# Designing a nanobody against a HicA family toxin

The target was a bacterial HicA family toxin from a type II toxin-antitoxin system. The binding site spanned a surface of strands, the adjoining loops and part of a helix.

Target sequence: MSKREKLLSRLQNSLNDVRFEEACKIAEWIDFKRKGGKGSHCTDAHEGENLLLNFQNRNSFIKPYQARQLLEMVEKYGRDQDLPD

The binder was a nanobody (VHH) of 122 residues, numbered sequentially along its chain rather than by an antibody scheme.

Starting nanobody: QVQLQESGGGLVQAGGSLRLSCAVSGSGLIILNVDWYRQAPGKQRELVASLFEDGSTYYADSVKGRFTITRDNAKNTVYLQMNSLKPEDTAVYYCHALISDRYDELYATDYWGQGTQVTVSS

Predicted structure:
């Protein structure tokens, strides 16, 4: 499987199990830029995209709807060349 | 059905104030976050302010210290208080909300208002 396919599978199968730091890194990998956030928040935006990714650290995890938003952005903007091995 | 209705726009002199309102209608709704965007003629739509589920906020640098976003949960209404307005704040302002109809918050849908015009004259 490609790196993109592995990431999509990871997210689709584990929406309740996405860690805060993981989510913030994935957003950066798919070219979302940090626009704000303190401590327990990451707020990221992508040029030309109206959706703002906001991740709230809840006992090391993000909420499932935040993980689903991230999944949708990986589907839309994720490229193998931008993702880690 | 979920509807977002903006109000409070209009014409104001530079240095003045306006308060925009975004009323969210519908039953059984969980409002996860609410945002204000604006779009001036010939420019891309830009994020102005956000109010997140936990009460934390985000403001674009161009509006920090002048704009304040707040929520009245009893009325399902979000406000954007805009002070010290400048001509460069002239735009159509859009309310955007992320809303779930499920308590598990696995699914959420984006809703947009139709916009309200703010014009700041010198």
């Amino acid at each position: 499987m490609s790196k993109r396919e592995k990431l999509l599978s990871r997210l689709q199968n584990s929406l309740n199990d996405v860690r805060f730091e993981e989510a913030c890194k994935i957003a950066e990998w798919i070219d979302f830029k940090r626009k704000g956030g303190k401590g327990s928040h990451c707020t990221d935006a992508h040029e030309g995209e109206n959706l703002l990714l906001n991740f709230q650290n809840r006992n090391s995890f993000i909420k499932p709807y935040q993980a689903r938003q991230l999944l949708e952005m990986v589907e839309k903007y994720g490229r193998d060349q931008d993702l880690p091995d | 059905q979920v509807q977002l209705q903006e109000s409070g726009g209009g014409l104001v002199q530079a240095g003045g104030s306006l308060r925009l309102s975004c009323a969210v209608s519908g039953s059984g709704l969980i409002i996860l976050n609410v945002d204000w965007y604006r779009q001036a003629p010939g420019k891309q739509r830009e994020l102005v302010a956000s109010l997140f589920e936990d009460g934390s906020t985000y403001y674009a640098d161009s509006v920090k210290g002048r704009f304040t976003i707040t929520r009245d949960n009893a009325k399902n209404t979000v406000y954007l208080q805009m002070n010290s307005l400048k001509p460069e704040d002239t735009a159509v302002y859009y309310c955007h909300a992320l809303i779930s109809d499920r308590y598990d918050e696995l699914y959420a849908t984006d809703y947009w208002g139709q916009g309200t015009q703010v014009t700041v004259s010198s």

All structures and binding effects described here were computed, and none was measured. Each variant was built from the best design so far, called the parent sequence, and compared with it. Changes always refer to the nanobody, and toxin residues are marked as the target's.

In the starting model, CDR2 lay against the strands bearing target H41, N54 and Q56. CDR1 and CDR3 met the helix bearing target P64, Y65 and R68, while framework residues Y37 and L47 touched target N50 and L52, respectively.

## CDR2 and the target's strands

The first variant combined S56Y in CDR2 with L98I in CDR3, and its predicted affinity was higher. S56 had hydrogen bonded to target H41 and packed against it. Tyrosine gave up the bond but kept the packing, for which its broad ring may be better suited. I98 rested on target Y65, as leucine had. Contacts also rearranged elsewhere, with binder A108 gaining a backbone hydrogen bond to target R68 and E105 losing one to target Y65. Neither change could be credited alone, and both were carried forward.

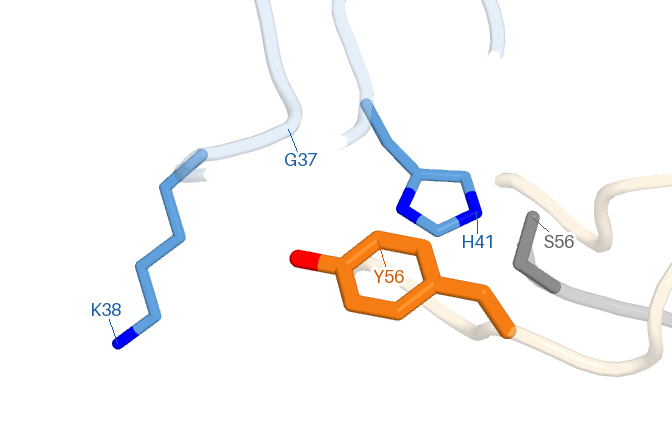
S56Y near target G37, K38 and H41, with the old side chain in gray, the new one in orange and target residues in blue. The close-ups each come from a single predicted structure, whose polar contacts are dashed; some don't hold up in repeat predictions, and the text doesn't count them.

With S50R/F52L, both in CDR2, predicted affinity rose again. S50 had only grazed target T43, whereas the long arginine hydrogen bonded to target N54 and the backbone of target L52. At position 52, phenylalanine had leaned on target H41 in the parent, and leucine instead packed on target N54 and Q56. The pose shifted, bringing new hydrogen bonds from binder E53 to target Q56 and from Y56 to the backbone of target G37. The pair probably seated CDR2 better on the strands, and this variant became the parent sequence.

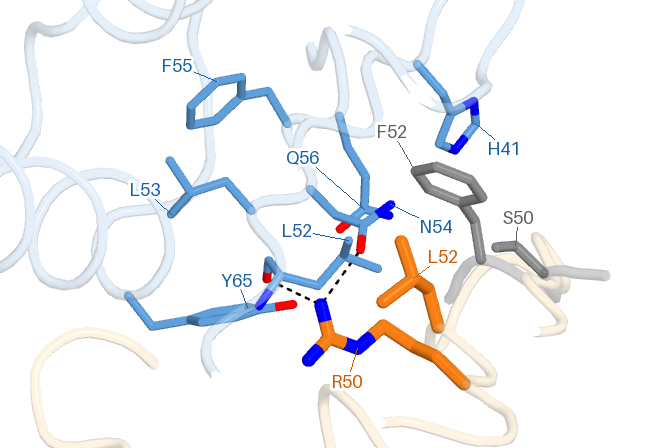
S50R and F52L beside target H41, L52, N54 and Q56.

## CDR1 and the helix at target Y65

L32V/L106D was expected to be a much weaker binder. In the parent, L32 of CDR1 packed on target Y65, while L106 of CDR3 packed on target P64 and made a backbone hydrogen bond to target R68. The variant had no reliable pose, so its own contacts were unknown. Valine has less reach than leucine, and aspartate puts a charge against a nonpolar proline ring, so either could have been responsible.

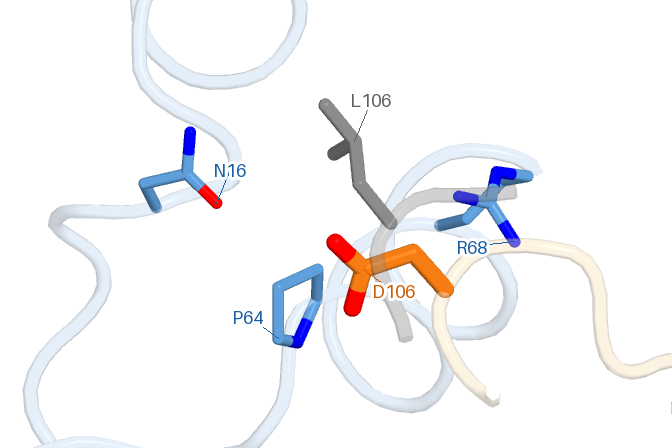
L106D near target N16, P64 and R68.

Predicted affinity fell sharply for N33L/R50S/L52F, which altered CDR1 and restored the starting residues at two CDR2 positions. L33 packed on target Y65, as asparagine had. F52 still touched target N54 and Q56 and added H41, but S50 made no lasting contact, and binder Y56 lost a hydrogen bond to target T43. Removing the arginine's hydrogen bonds was a plausible cause, one that extra packing by phenylalanine did not offset.

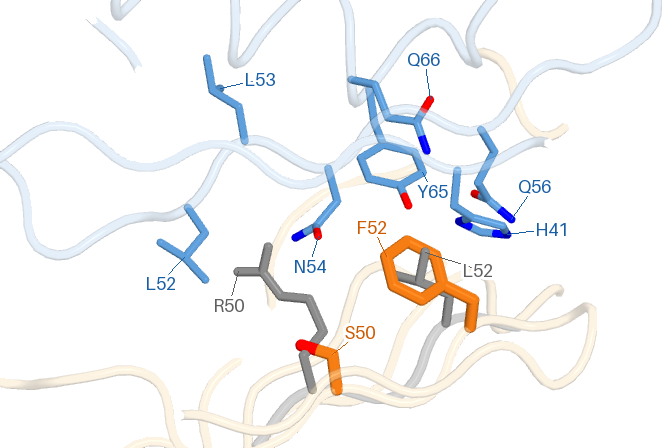
R50S and L52F near target H41, L52, N54 and Q56.

L32R/L52F also gave a far lower predicted affinity, and the complex could not be modelled with confidence. Arginine brought a positive charge to the leucine's place on target Y65, close to target K63. Phenylalanine added bulk where binder L52 had fitted against target N54 and Q56. Charge repulsion and crowding were both possible explanations.

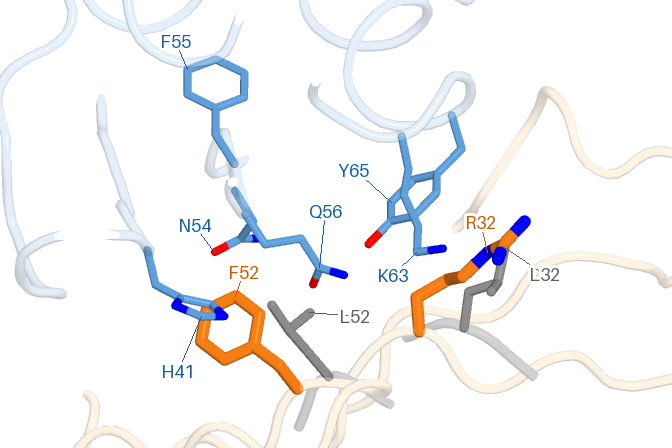
L32R and L52F among target N54, Q56, K63 and Y65.

## Around target H41 and along CDR3

For Y56S/L106E, predicted affinity dropped steeply and no dependable pose emerged. By this stage, the parent's Y56 packed on target G37 and H41 and hydrogen bonded to target T43 and the G37 backbone. Glycine leaves the backbone exposed, offering a flat surface for a ring, and serine is probably too short to span these residues. Glutamate meanwhile replaced the nonpolar contact of L106 on target P64 with a charged group.

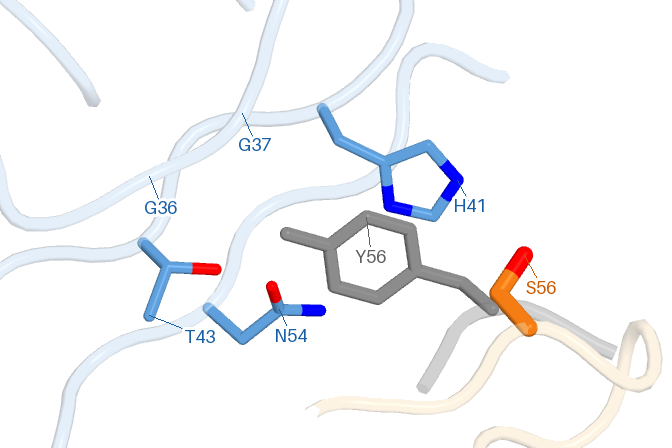
Y56S beside target G37, H41 and T43.

Replacing both CDR2 tyrosines, in Y56L/Y58R, made predicted affinity much lower and left the placement uncertain. Leucine is hydrophobic but has no hydroxyl with which to reproduce the hydrogen bonding of Y56. Y58 had packed on target T43 and L52, and an arginine there may have been unwelcome near target K35.

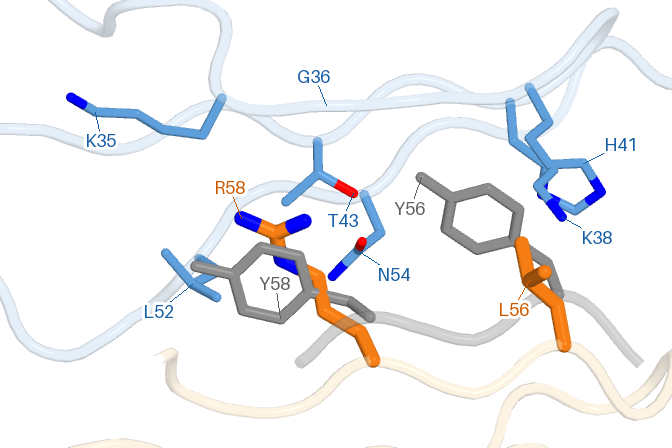
Y56L and Y58R near target K35, H41, T43 and L52.

The variant L32V/D54T/E105W changed all three CDRs and was expected to bind far more weakly. In the parent, D54 hydrogen bonded to target H41 and Q56, and E105 formed salt bridges with target R58 and K63. The variant removed both negative charges from a basic surface and shortened the side chain on target Y65. Lost charge pairing was a reasonable suspect, although no trustworthy pose was available to confirm it.

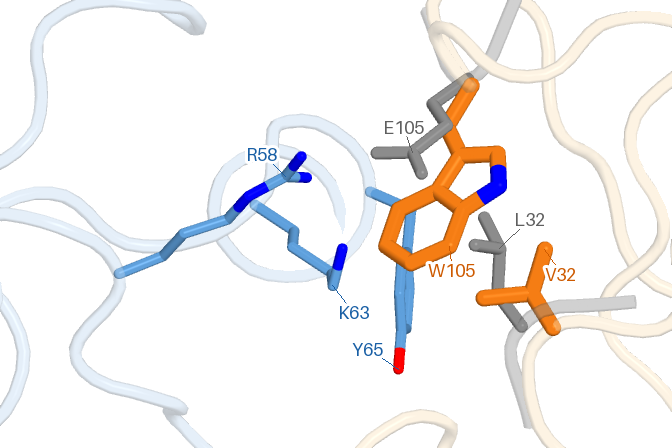
L32V and E105W, laid onto the parent's pose, near target R58, K63 and Y65.

A large fall in predicted affinity followed L52F/E53P/L106I, again without a reliable pose. E53 had hydrogen bonded to target Q56 and formed a salt bridge with target K63. Proline can do neither, and it also constrains the loop's backbone. The accompanying changes reshaped the side chains on target N54 and P64, so the loss could not be assigned to proline alone.

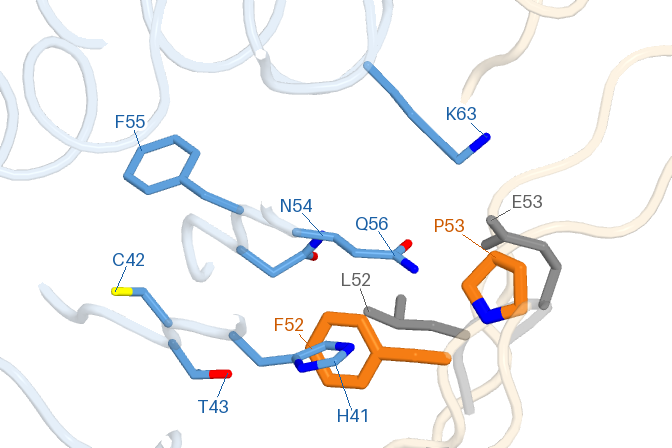
L52F and E53P near target N54, Q56 and K63.

Y56T/Y103G had a much lower predicted affinity, and its pose was unresolved. Threonine retained a hydroxyl but lacked the ring and reach that let Y56 cover target G37, H41 and T43. Y103 in CDR3 had no consistent target contact, which pointed toward position 56, though glycine could also have loosened CDR3.

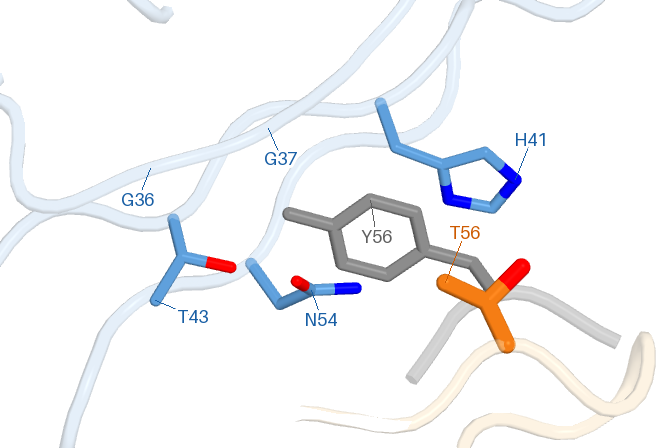
Y56T beside target G37, H41 and T43.

## Position 33 and the polar contacts of CDR2

With N33L/Y56S, predicted affinity was far lower. Here the new contacts could be read: L33 kept the packing on target Y65, but S56 scarcely reached target H41, and the tyrosine's contacts with target G37 and T43 were gone. Binder E53 also lost its hydrogen bond to target Q56. This suggested that Y56 helped hold the neighboring part of CDR2 in place.

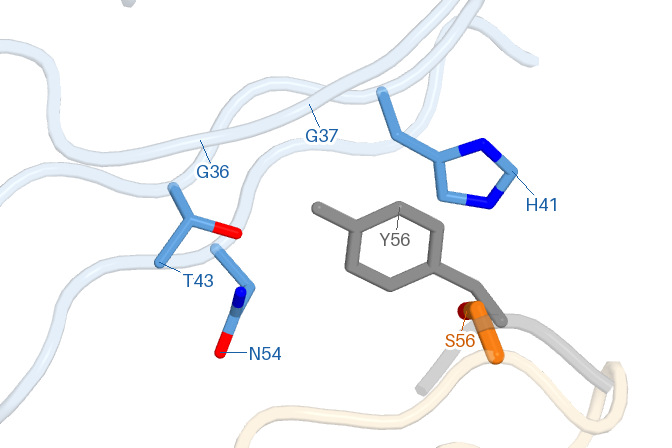
Y56S near target G36, G37, H41 and T43.

N33I/E53Q was expected to be a far weaker binder and yielded no convincing pose. Glutamine is about the size of glutamate and can still hydrogen bond, but it cannot form the salt bridge to target K63. The missing charge may have mattered, as may the β-branched isoleucine where N33 had packed on target Y65.

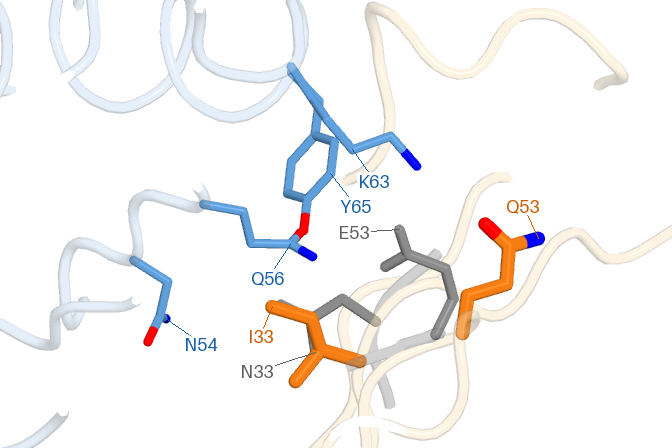
N33I and E53Q near target Q56, K63 and Y65.

Predicted affinity fell heavily with R50E/D54E, for which the binding pose was uncertain. Glutamate cannot donate a hydrogen bond to a backbone carbonyl, as R50 presumably did at target L52. D54E kept its charge but lengthened the side chain, possibly moving the carboxylate out of register with target H41 and Q56.

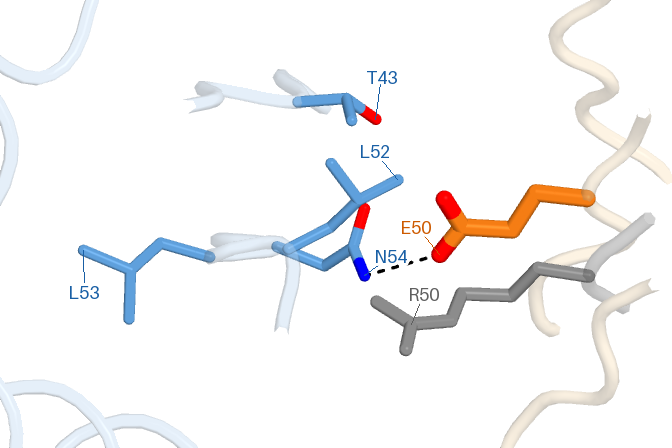
R50E beside target T43, L52 and N54.

For N33Y/E53D/Y107N, predicted affinity was higher. Y33 kept the packing on target Y65 and reached far enough to add a hydrogen bond to target Q69. The shorter D53 preserved both the hydrogen bond to target Q56 and the salt bridge to target K63. Position 107 in CDR3 had no stable contact before or after, while framework Y37 gained a hydrogen bond to the backbone of target N50. The new bonds may explain the gain, but no change was tested alone. All three entered the parent sequence.

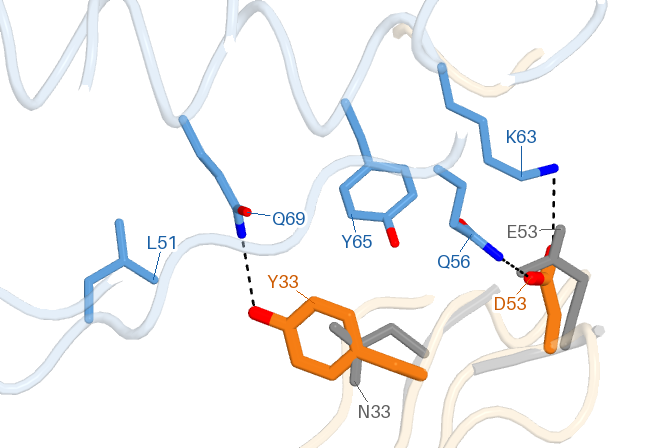
N33Y and E53D near target Q56, K63, Y65 and Q69.

## The patch at target P64 and the turn of CDR2

Y33L/L106F left predicted affinity essentially unchanged. L33 still packed on target Y65, but the hydrogen bond to target Q69 disappeared, as did that from binder Y37 to target N50. L106 had packed on target L15 and P64, and the larger phenylalanine extended this contact to target N16. Added packing may have balanced the lost bonds, or both changes may have mattered little. The parent sequence was retained.

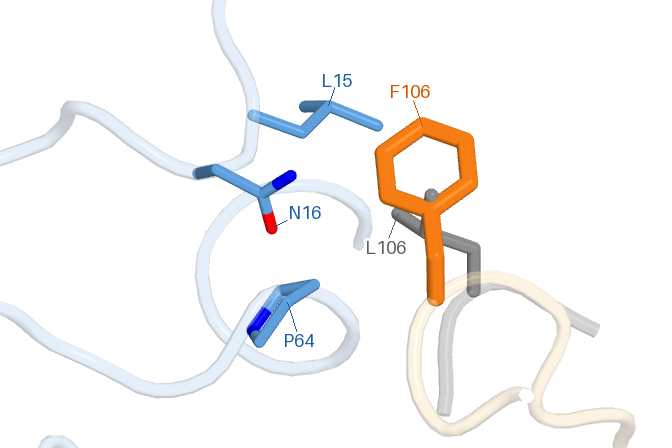
L106F against target L15, N16 and P64.

D54N/Y56E lowered predicted affinity greatly and gave no secure pose. Asparagine kept the shape of D54 but removed its charge and replaced an acceptor oxygen with a donor group, which may have disturbed the bonds to target H41 and Q56. Glutamate offered no ring to lay across target G37 and H41.

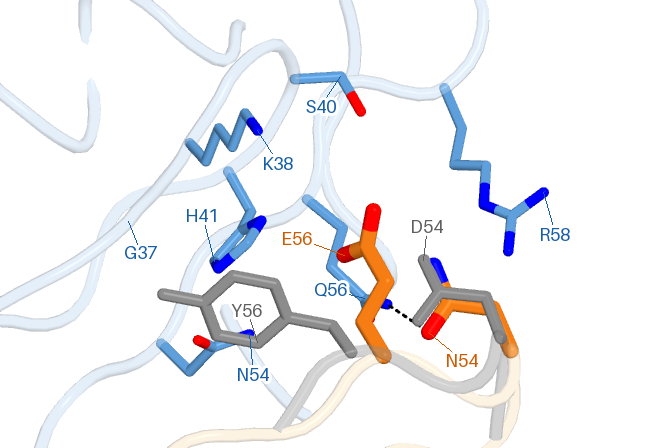
D54N and Y56E near target G37, H41 and Q56.

D54S/L106V was expected to be a much weaker binder, with no reliable placement on the target. Both side chains became smaller. Serine probably could not bridge target H41 and Q56 as aspartate had, and valine may have fallen short of target L15 and P64.

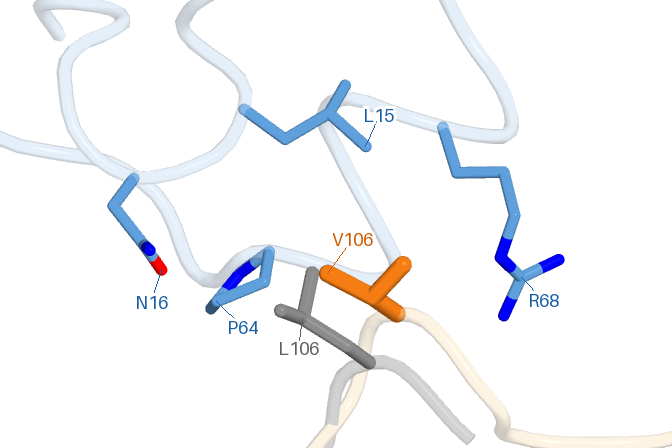
L106V, laid onto the parent's pose, near target L15, N16 and P64.

## The resulting interface

The best design overall was the N33Y/E53D/Y107N variant, which also inherited S50R, F52L, S56Y and L98I. Its predicted affinity was far higher than that of the starting nanobody, and its interface was modelled with confidence.

Final nanobody: QVQLQESGGGLVQAGGSLRLSCAVSGSGLIILYVDWYRQAPGKQRELVARLLDDGYTYYADSVKGRFTITRDNAKNTVYLQMNSLKPEDTAVYYCHAIISDRYDELNATDYWGQGTQVTVSS

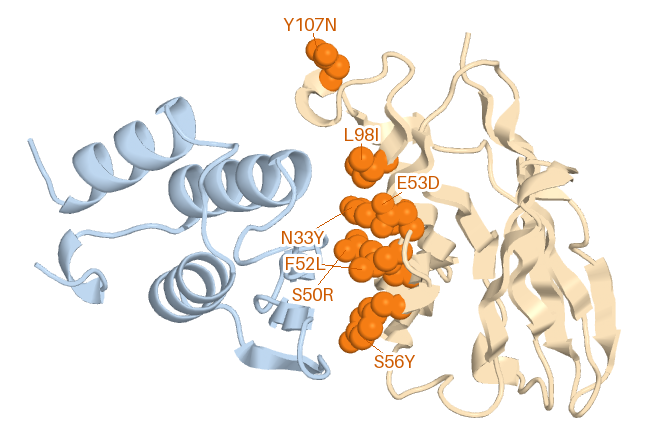
The whole final complex, with the target in pale blue, the binder in pale orange and side chains that differ from the start as orange spheres.

## What the target wants from a binder

On the strands, the predictions favored a closely fitted CDR2: a long hydrogen bond donor, R50, reaching target L52 and N54, a leucine at binder position 52, and tyrosines at 56 and 58. Binder Y56 supplied both a ring and hydrogen bonding across target G37, H41 and T43. Acidic side chains suited the neighboring polar surface, with aspartate or glutamate at 53 facing target Q56 and K63, aspartate at 54 facing target H41 and Q56, and E105 facing target R58.

Around the helix, the predictions favored nonpolar or aromatic packing. Binder L32, Y33 and I98 surrounded target Y65, with Y33 also bonding to target Q69, and leucine or phenylalanine at 106 covered target L15 and P64.

The predictions argued against giving up R50, Y56 or D54, removing the charge at 53, returning to phenylalanine at 52, and placing charged or β-branched residues at 32 or 106. Because every variant combined several changes, these preferences are better supported as a pattern than as rules for single positions.